The starting design is an antibody Fv, a heavy and a light variable domain, with no reliable modelled position on its target. That target is a glutamate synthase central-N domain-containing protein from Rhabditida, possibly just one domain of it.

Target sequence: MMLSYLQVLKRTTYKGWRTKVIDIVYPTQHDSKGLVPALDRICSEACAAALDGYQVIVLSDRRVCRQLVAISPLLALGAVHQCLLKQQLRMKVAFSMIIYG

Starting design: VH: DVQLQESGPSLVKPSQTLSLTCSVTGDSISRGYWSWIRKFPGNRLEYMGYVYYDEDRYYNPSLKSRISITRDTSKNQYYLDLNSVTTEDTATYYCANGDLDYWGQGTLVTVSA VL: DIVLTQSPATLSVTPGNSVSLSCRASQSVLIDLHWYQQKSHESPRLLIKYAKYLESGIPSRFSGSGSGTDFTLSINSVETEDFGMYFCQQNFRGRVTFGGGTKLEIK

Structure prediction before any mutation:
Amino acid sequence: MMLSYLQVLKRTTYKGWRTKVIDIVYPTQHDSKGLVPALDRICSEACAAALDGYQVIVLSDRRVCRQLVAISPLLALGAVHQCLLKQQLRMKVAFSMIIYG
Amino acid sequence: DVQLQESGPSLVKPSQTLSLTCSVTGDSISRGYWSWIRKFPGNRLEYMGYVYYDEDRYYNPSLKSRISITRDTSKNQYYLDLNSVTTEDTATYYCANGDLDYWGQGTLVTVSA
Amino acid sequence: DIVLTQSPATLSVTPGNSVSLSCRASQSVLIDLHWYQQKSHESPRLLIKYAKYLESGIPSRFSGSGSGTDFTLSINSVETEDFGMYFCQQNFRGRVTFGGGTKLEIK
């Protein structure tokens, strides 16, 4: 049910509202060395989305598989929040999450 | 291990359509982004565009209405069509995944009368 | 579009010496700047992602630094296998562009 709602949200245009989905996964083969680069990527994508006029950022671990491991959603949210604050972009976007357990 | 391989003609006449195929193994093209890049004589690289799994597409504005990137997930292949080619489209064409960390070997396409 | 300007266009070096290659962006790309090597008759090879993260299998003599508009690829103690073309590439806001390249050649 949560996935269906967020999928509809992702596809729906509402009065110019735009949603950017950012995958919070990285290659399993990178092990512990993959986390910090993935956080930097996610933050860069979030800043780009804010600059491109997206109003909602969805952090998604839906692409988790054998080759892709998920970042803690709380850690990813905290990192993106801080990055957007540093770039003075935080007020431009709202967050939502797609989390698989 | 992801592998990409370009195939198609090596010679195309001006005004015709250049059509290339990228065959992908080791990953499914039903996920992620799939790109075309070309390298001109003189070593200039140009990103041509991508196709995304949910039918979203990006095309380089310099190629505008001439370019089409499509896919066939049942064959795990995606395609480049470049219409109305001129000799200035002579280049080595590469397919690559969205992160640009896996590239095909490249195929030289010469546009000549 | 974001223009990436690489300098110098050609860099001649004796093996064993160290070099730095420059890439400057026309506007900030934050850290969304990546480095590739391309040897003759080969496909581009990713060296560094997000300005400073070395790809698996790339020798540790390669390193990257910078953010925003100014980026540097450094090669400590150049080996004969390192000669070839080097390209920077940005993907900020989804509009991929490449630099014009730096040719690294034997002095």

All structures and shifts in binding here come from calculation, not experiment. Binder residues are labelled heavy or light and numbered sequentially along each chain, not by an antibody scheme. Each step is compared with the parent sequence, the best design so far.

We begin with two light-chain changes, leucine in place of Ile31 in CDR-L1 and alanine in place of Tyr53 in CDR-L2. Without a settled pose, neither original residue has a known partner. Predicted binding is reduced. The variant is also unsettled, so we cannot say which change is responsible.

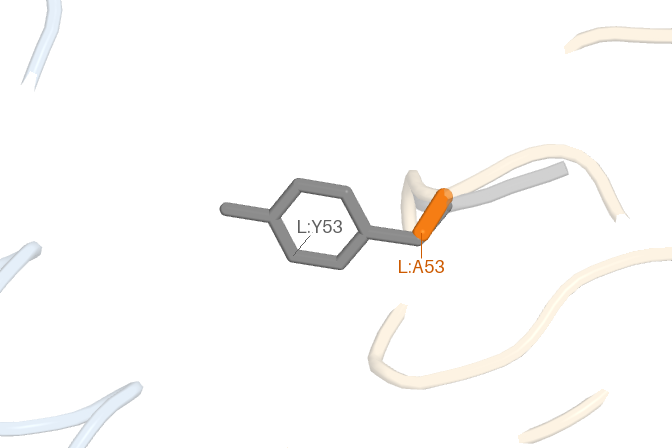
Alanine in place of light Tyr53, with the old binder laid onto the new pose; close-ups show old side chains gray, new ones orange and target residues blue, though none is near enough here. These views use one predicted model apiece and draw its polar contacts as dashes; the discussion ignores those that don't recur across predictions.

The second step puts valine in place of light Phe92 and lysine in place of light Arg93, neighbors in CDR-L3 with no assignable contacts. The modelled interaction gets weaker. One side chain shrinks and the other keeps its charge, but no dependable pose emerges to show which matters.

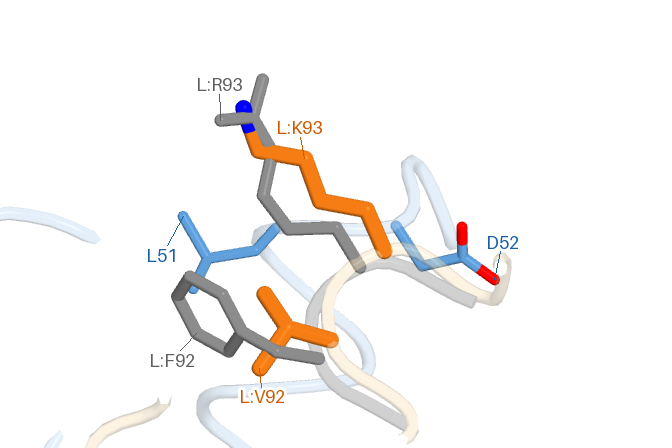
Valine in place of light Phe92 and lysine in place of light Arg93 near target Leu51 and Asp52, with the old binder laid onto the new pose.

Next come serine in place of heavy Tyr53, in CDR-H2, and leucine in place of light Tyr53, both with unknown partners. The pair is predicted to destabilize the complex. Losing aromatic surface may be the cost, although the placement remains too uncertain to tell.

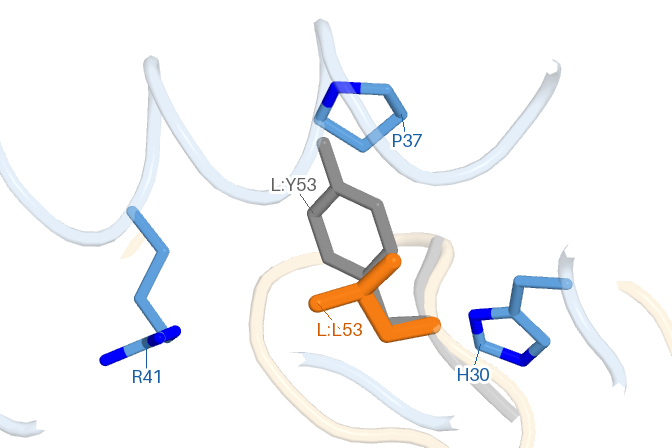
Leucine in place of light Tyr53 near target His30, Pro37 and Arg41, with the old binder laid onto the new pose.

Step four tries lysine in place of light Arg93 alone, again with no contacts to go on. Predicted binding is reduced, and the pose stays unresolved. Since both residues are positive, arginine's greater reach or its flat, hydrogen-bonding guanidinium group may count for something beyond charge.

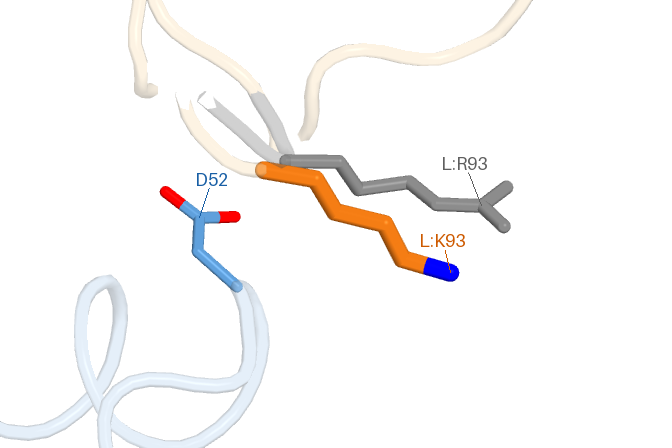
Lysine in place of light Arg93 near target Asp52, with the old binder laid onto the new pose.

In CDR-L2, glutamine in place of light Lys52 removes a positive charge from a position with no established partner. The result is a weaker modelled interaction. There is still no trustworthy pose to explain it.

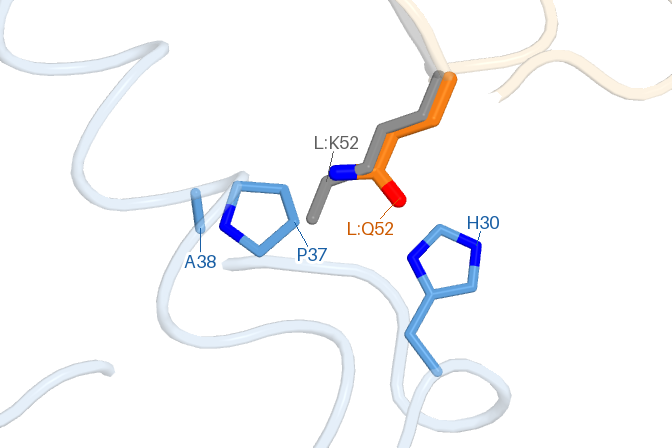
Glutamine in place of light Lys52 near target His30, Pro37 and Ala38, with the old binder laid onto the new pose.

Step six puts histidine in place of light Arg93, whose contacts are still undefined. This is predicted to destabilize the complex, and the binder remains unplaced. Histidine is shorter and mostly neutral, so it plausibly supplies neither arginine's reach nor its charge.

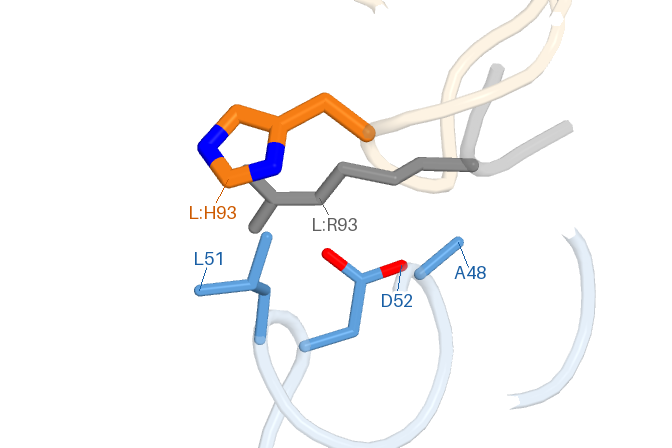
Histidine in place of light Arg93, with target Ala48, Leu51 and Asp52.

Now consider lysine in place of light Ile31, a hydrophobic residue with no known contact. Predicted binding is improved, and the variant becomes the parent sequence. There is now a usable pose, in which the lysine just grazes target Asp40. A polar side chain probably suits this acidic neighbor better than isoleucine does, though so light a touch is only a partial explanation.

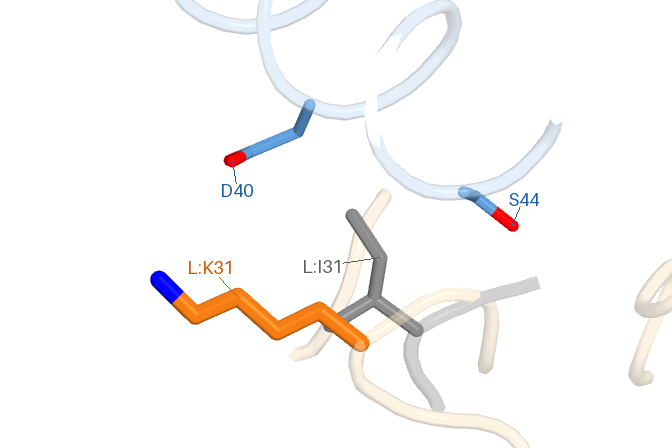
Lysine in place of light Ile31, with target Asp40 and Ser44.

Step eight puts aspartate in place of light Asn91, a CDR-L3 residue that makes no consistent contact with the target. The modelled interaction gets much weaker, and the pose becomes unreliable again. No lost contact accounts for this. The new charge may disturb the loop or be poorly tolerated near an acidic target surface.

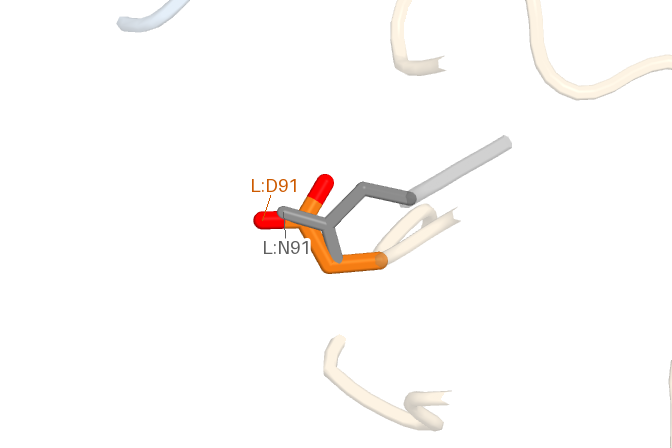
Aspartate in place of light Asn91, with no target residue near enough to draw.

The ninth step is alanine in place of light Asp32, in CDR-L1. The aspartate lies against target Ser44 and hydrogen bonds to it. The change is predicted to stabilize the complex greatly, and it is carried forward. Alanine only brushes Ser44. Elsewhere light Tyr53 comes to rest on target Asp40, while light Lys49 and light Arg93 lose their packing against target Pro37 and Asp52, respectively. A likely reading is that holding a carboxylate against the helix bearing Asp40 costs more than the hydrogen bond repays.

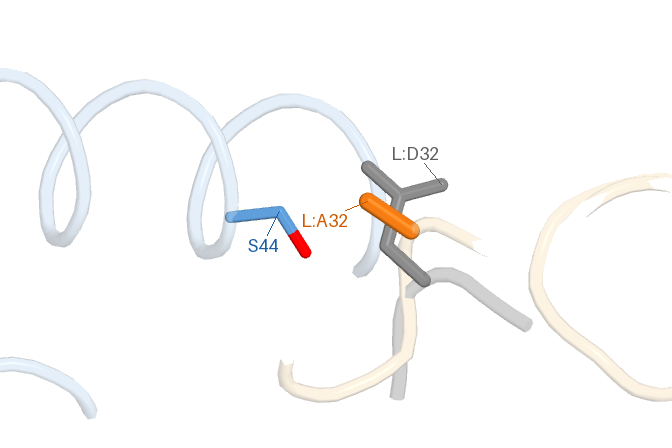
Alanine in place of light Asp32, beside target Ser44.

Step ten tries lysine in place of light Tyr50, whose ring in CDR-L2 rests against target Asp40 and Arg41. Predicted binding is sharply reduced, and the binder loses its defined placement. Lysine could in principle pair with Asp40, but it probably cannot replace the ring's broad surface and may be repelled by Arg41.

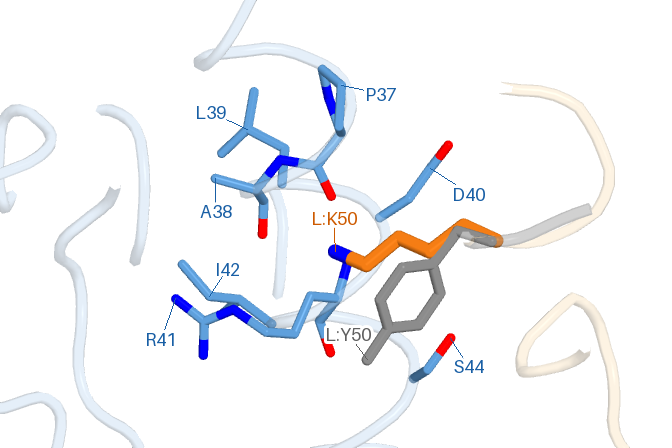
Lysine in place of light Tyr50 near target Pro37, Asp40, Arg41 and Ser44, with the variant laid onto the parent's pose.

Next is leucine in place of heavy Arg31, in CDR-H1, which only skims target Arg63, Cys65 and Gln67. Predicted binding is essentially unchanged, and the parent sequence keeps arginine. Leucine finds no lasting contact, which suggests that this position contributes little at this stage.

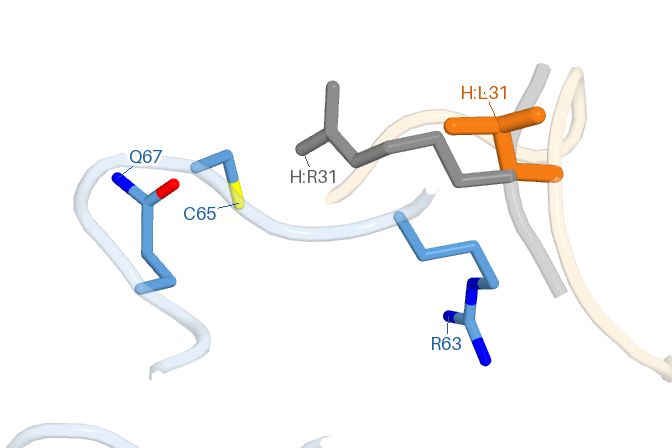
Leucine in place of heavy Arg31, with target Arg63, Cys65 and Gln67.

Step twelve puts isoleucine in place of light Arg93. In the current parent, the arginine lies along target Ala48 and Leu51, hydrogen bonds to the Leu51 backbone and forms a salt bridge with Asp52. The modelled interaction gets weaker. Isoleucine retains only the packing on Leu51, so the missing polar contacts are a likely cost.

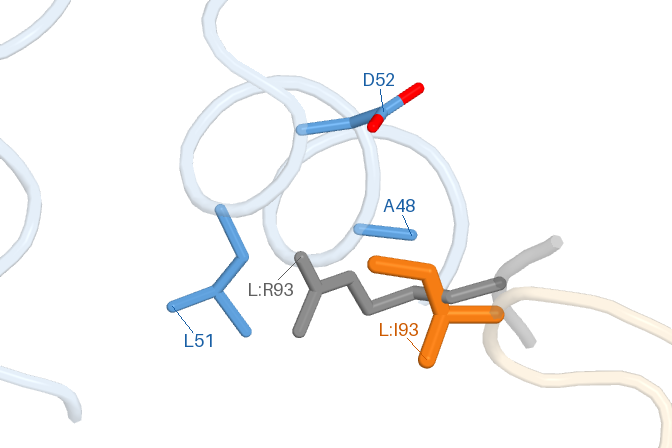
Isoleucine in place of light Arg93, with target Ala48, Leu51 and Asp52.

Then comes serine in place of light Lys31, which by now forms a salt bridge with target Asp40. The modelled interaction stays about the same, and lysine is retained. Serine makes only glancing contact with Asp40, so the salt bridge appears dispensable. The earlier gain here may owe more to replacing isoleucine with something polar than to adding a charge.

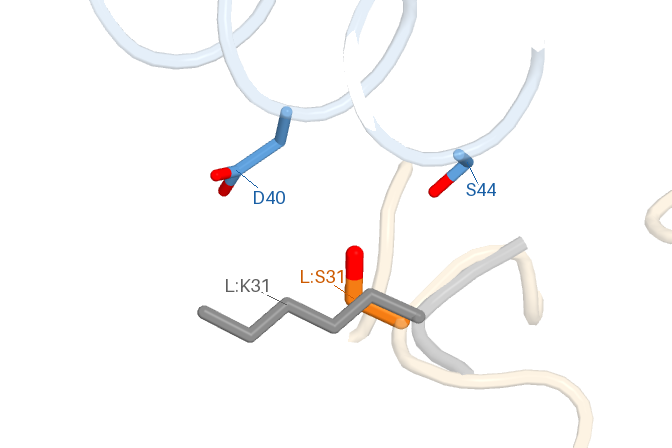
Serine in place of light Lys31, with target Asp40 and Ser44.

Step fourteen tries glutamine in place of light Arg93, the residue engaging target Ala48, Leu51 and Asp52. This is predicted to destabilize the complex severely. Glutamine touches Ala48 and Asp52 and hydrogen bonds to the latter, but loses both Leu51 and the salt bridge. Isoleucine keeps Leu51 and suffers less, while lysine offers charge and still falls short. Together they suggest that the site rewards arginine's combination of packing, charge and backbone hydrogen bonding.

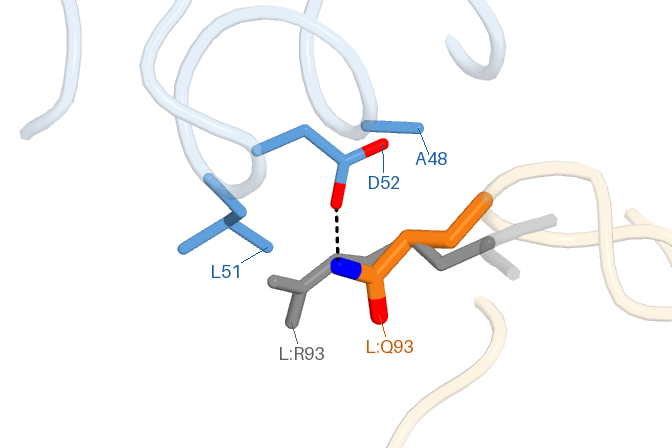
Glutamine in place of light Arg93, with target Ala48, Leu51 and Asp52.

Step fifteen makes two heavy-chain changes, aspartate in place of Gly32 in CDR-H1 and aspartate in place of Tyr52 in CDR-H2. The glycine is in marginal contact with target Arg63, as is the tyrosine with target Asp23. Predicted binding is improved, and both changes enter the parent sequence. Heavy Asp32 forms a salt bridge with target Arg63, and heavy Asp52 with target Lys10. Heavy Arg31 also gains hydrogen bonds to target Arg63 and Val64, and heavy Tyr53 to target Asp23. Matching this basic patch with acids probably explains the gain, although we cannot divide it between the changes.

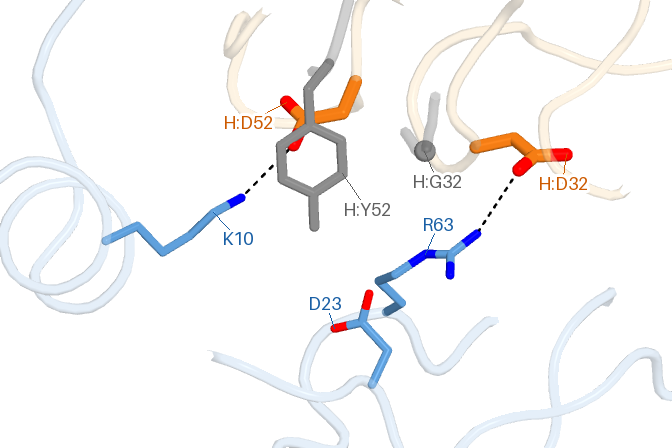
Aspartates in place of heavy Gly32 and heavy Tyr52, with target Lys10, Asp23 and Arg63.

The next step combines glutamate in place of heavy Asp32 with isoleucine in place of light Phe92. The aspartate pairs with target Arg63, and the phenylalanine covers target Ser44, Cys47, Ala48 and Leu51. The modelled interaction gets far weaker. Glutamate preserves the salt bridge, while isoleucine keeps Ser44 and Ala48 and adds Glu45 but lets go of Cys47 and Leu51. Light Leu30 and light Arg93 gain some packing, whereas heavy Arg31, Tyr53 and Tyr102 lose interactions with target Val64, Asp23 and Gln29, respectively. Either the missing ring or the longer acid could be shifting the binder.

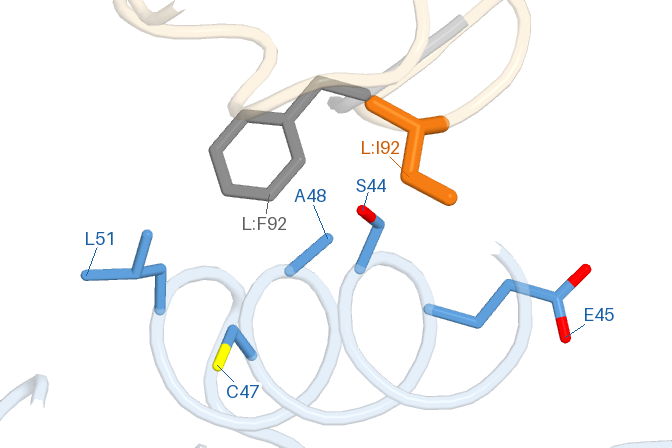
Isoleucine in place of light Phe92, with target Ser44, Glu45, Cys47, Ala48 and Leu51.

Step seventeen pairs leucine in place of light Lys49, a framework residue at the edge of target His30, with tyrosine in place of light Arg93, which holds target Ala48, Leu51 and Asp52. Predicted binding is reduced. Leucine just reaches target Pro37, and tyrosine lies against Leu51 and Asp52 without the salt bridge or backbone hydrogen bond. Those losses fit the other results at position 93, though the framework change may contribute.

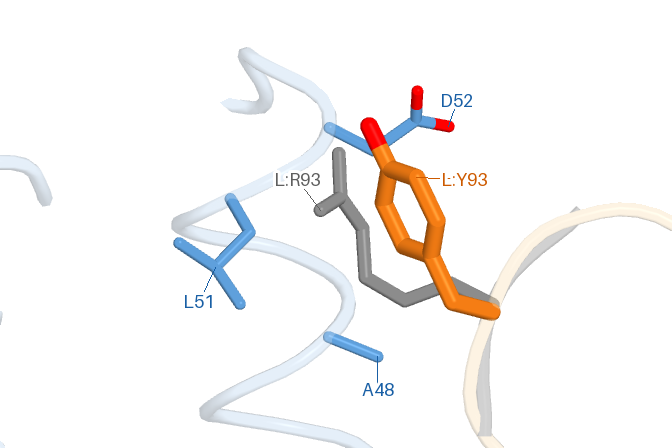
Tyrosine in place of light Arg93, with target Ala48, Leu51 and Asp52.

The best design overall comes from step fifteen. It carries lysine in place of light Ile31, alanine in place of light Asp32, and aspartates in place of heavy Gly32 and heavy Tyr52. Its predicted binding is greatly improved over the start, and its interface is modelled with confidence.

Final design: VH: DVQLQESGPSLVKPSQTLSLTCSVTGDSISRDYWSWIRKFPGNRLEYMGYVDYDEDRYYNPSLKSRISITRDTSKNQYYLDLNSVTTEDTATYYCANGDLDYWGQGTLVTVSA VL: DIVLTQSPATLSVTPGNSVSLSCRASQSVLKALHWYQQKSHESPRLLIKYAKYLESGIPSRFSGSGSGTDFTLSINSVETEDFGMYFCQQNFRGRVTFGGGTKLEIK

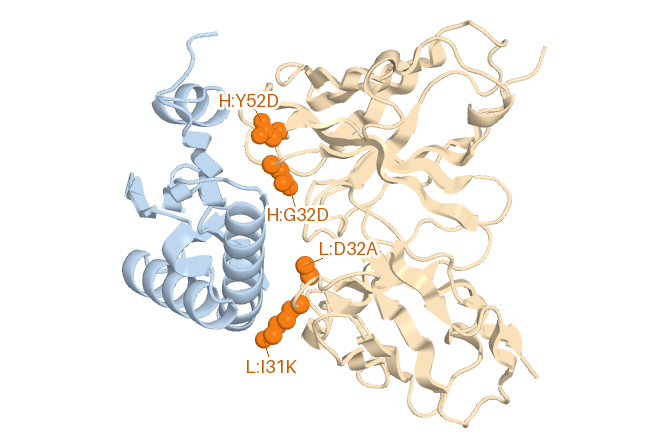
The whole final complex, with the target pale blue, the binder pale orange and side chains that differ from the start as orange spheres.

The predictions favor a binder that treats two target surfaces differently. The basic patch takes acidic heavy-chain residues: Asp32 against target Arg63, and Asp52, Asp54 and Asp56 around target Lys10, with the latter two also reaching target Arg62 and Arg11, respectively. Heavy Arg31 and Tyr53 add hydrogen bonds to the target's 62–64 backbone and Asp23. Heavy Asp54 and Asp56 are never varied, so their importance is inferred from structure alone.

Along the target helix from Val36 to Asp52, the predictions favor aromatic packing and a well-placed arginine. Light Tyr50 covers target Asp40 and Arg41, and light Arg93 joins target Leu51 and Asp52. Light Tyr53 and Phe92 also lie on this helix, although they are only ever changed alongside other residues. Light position 31 accepts polar lysine or serine, and light position 32 does best with small, neutral alanine. The things to avoid are aspartate at light 32 or 91, lysine at light 50, glutamine at light 52, and any of the tested replacements for light Arg93.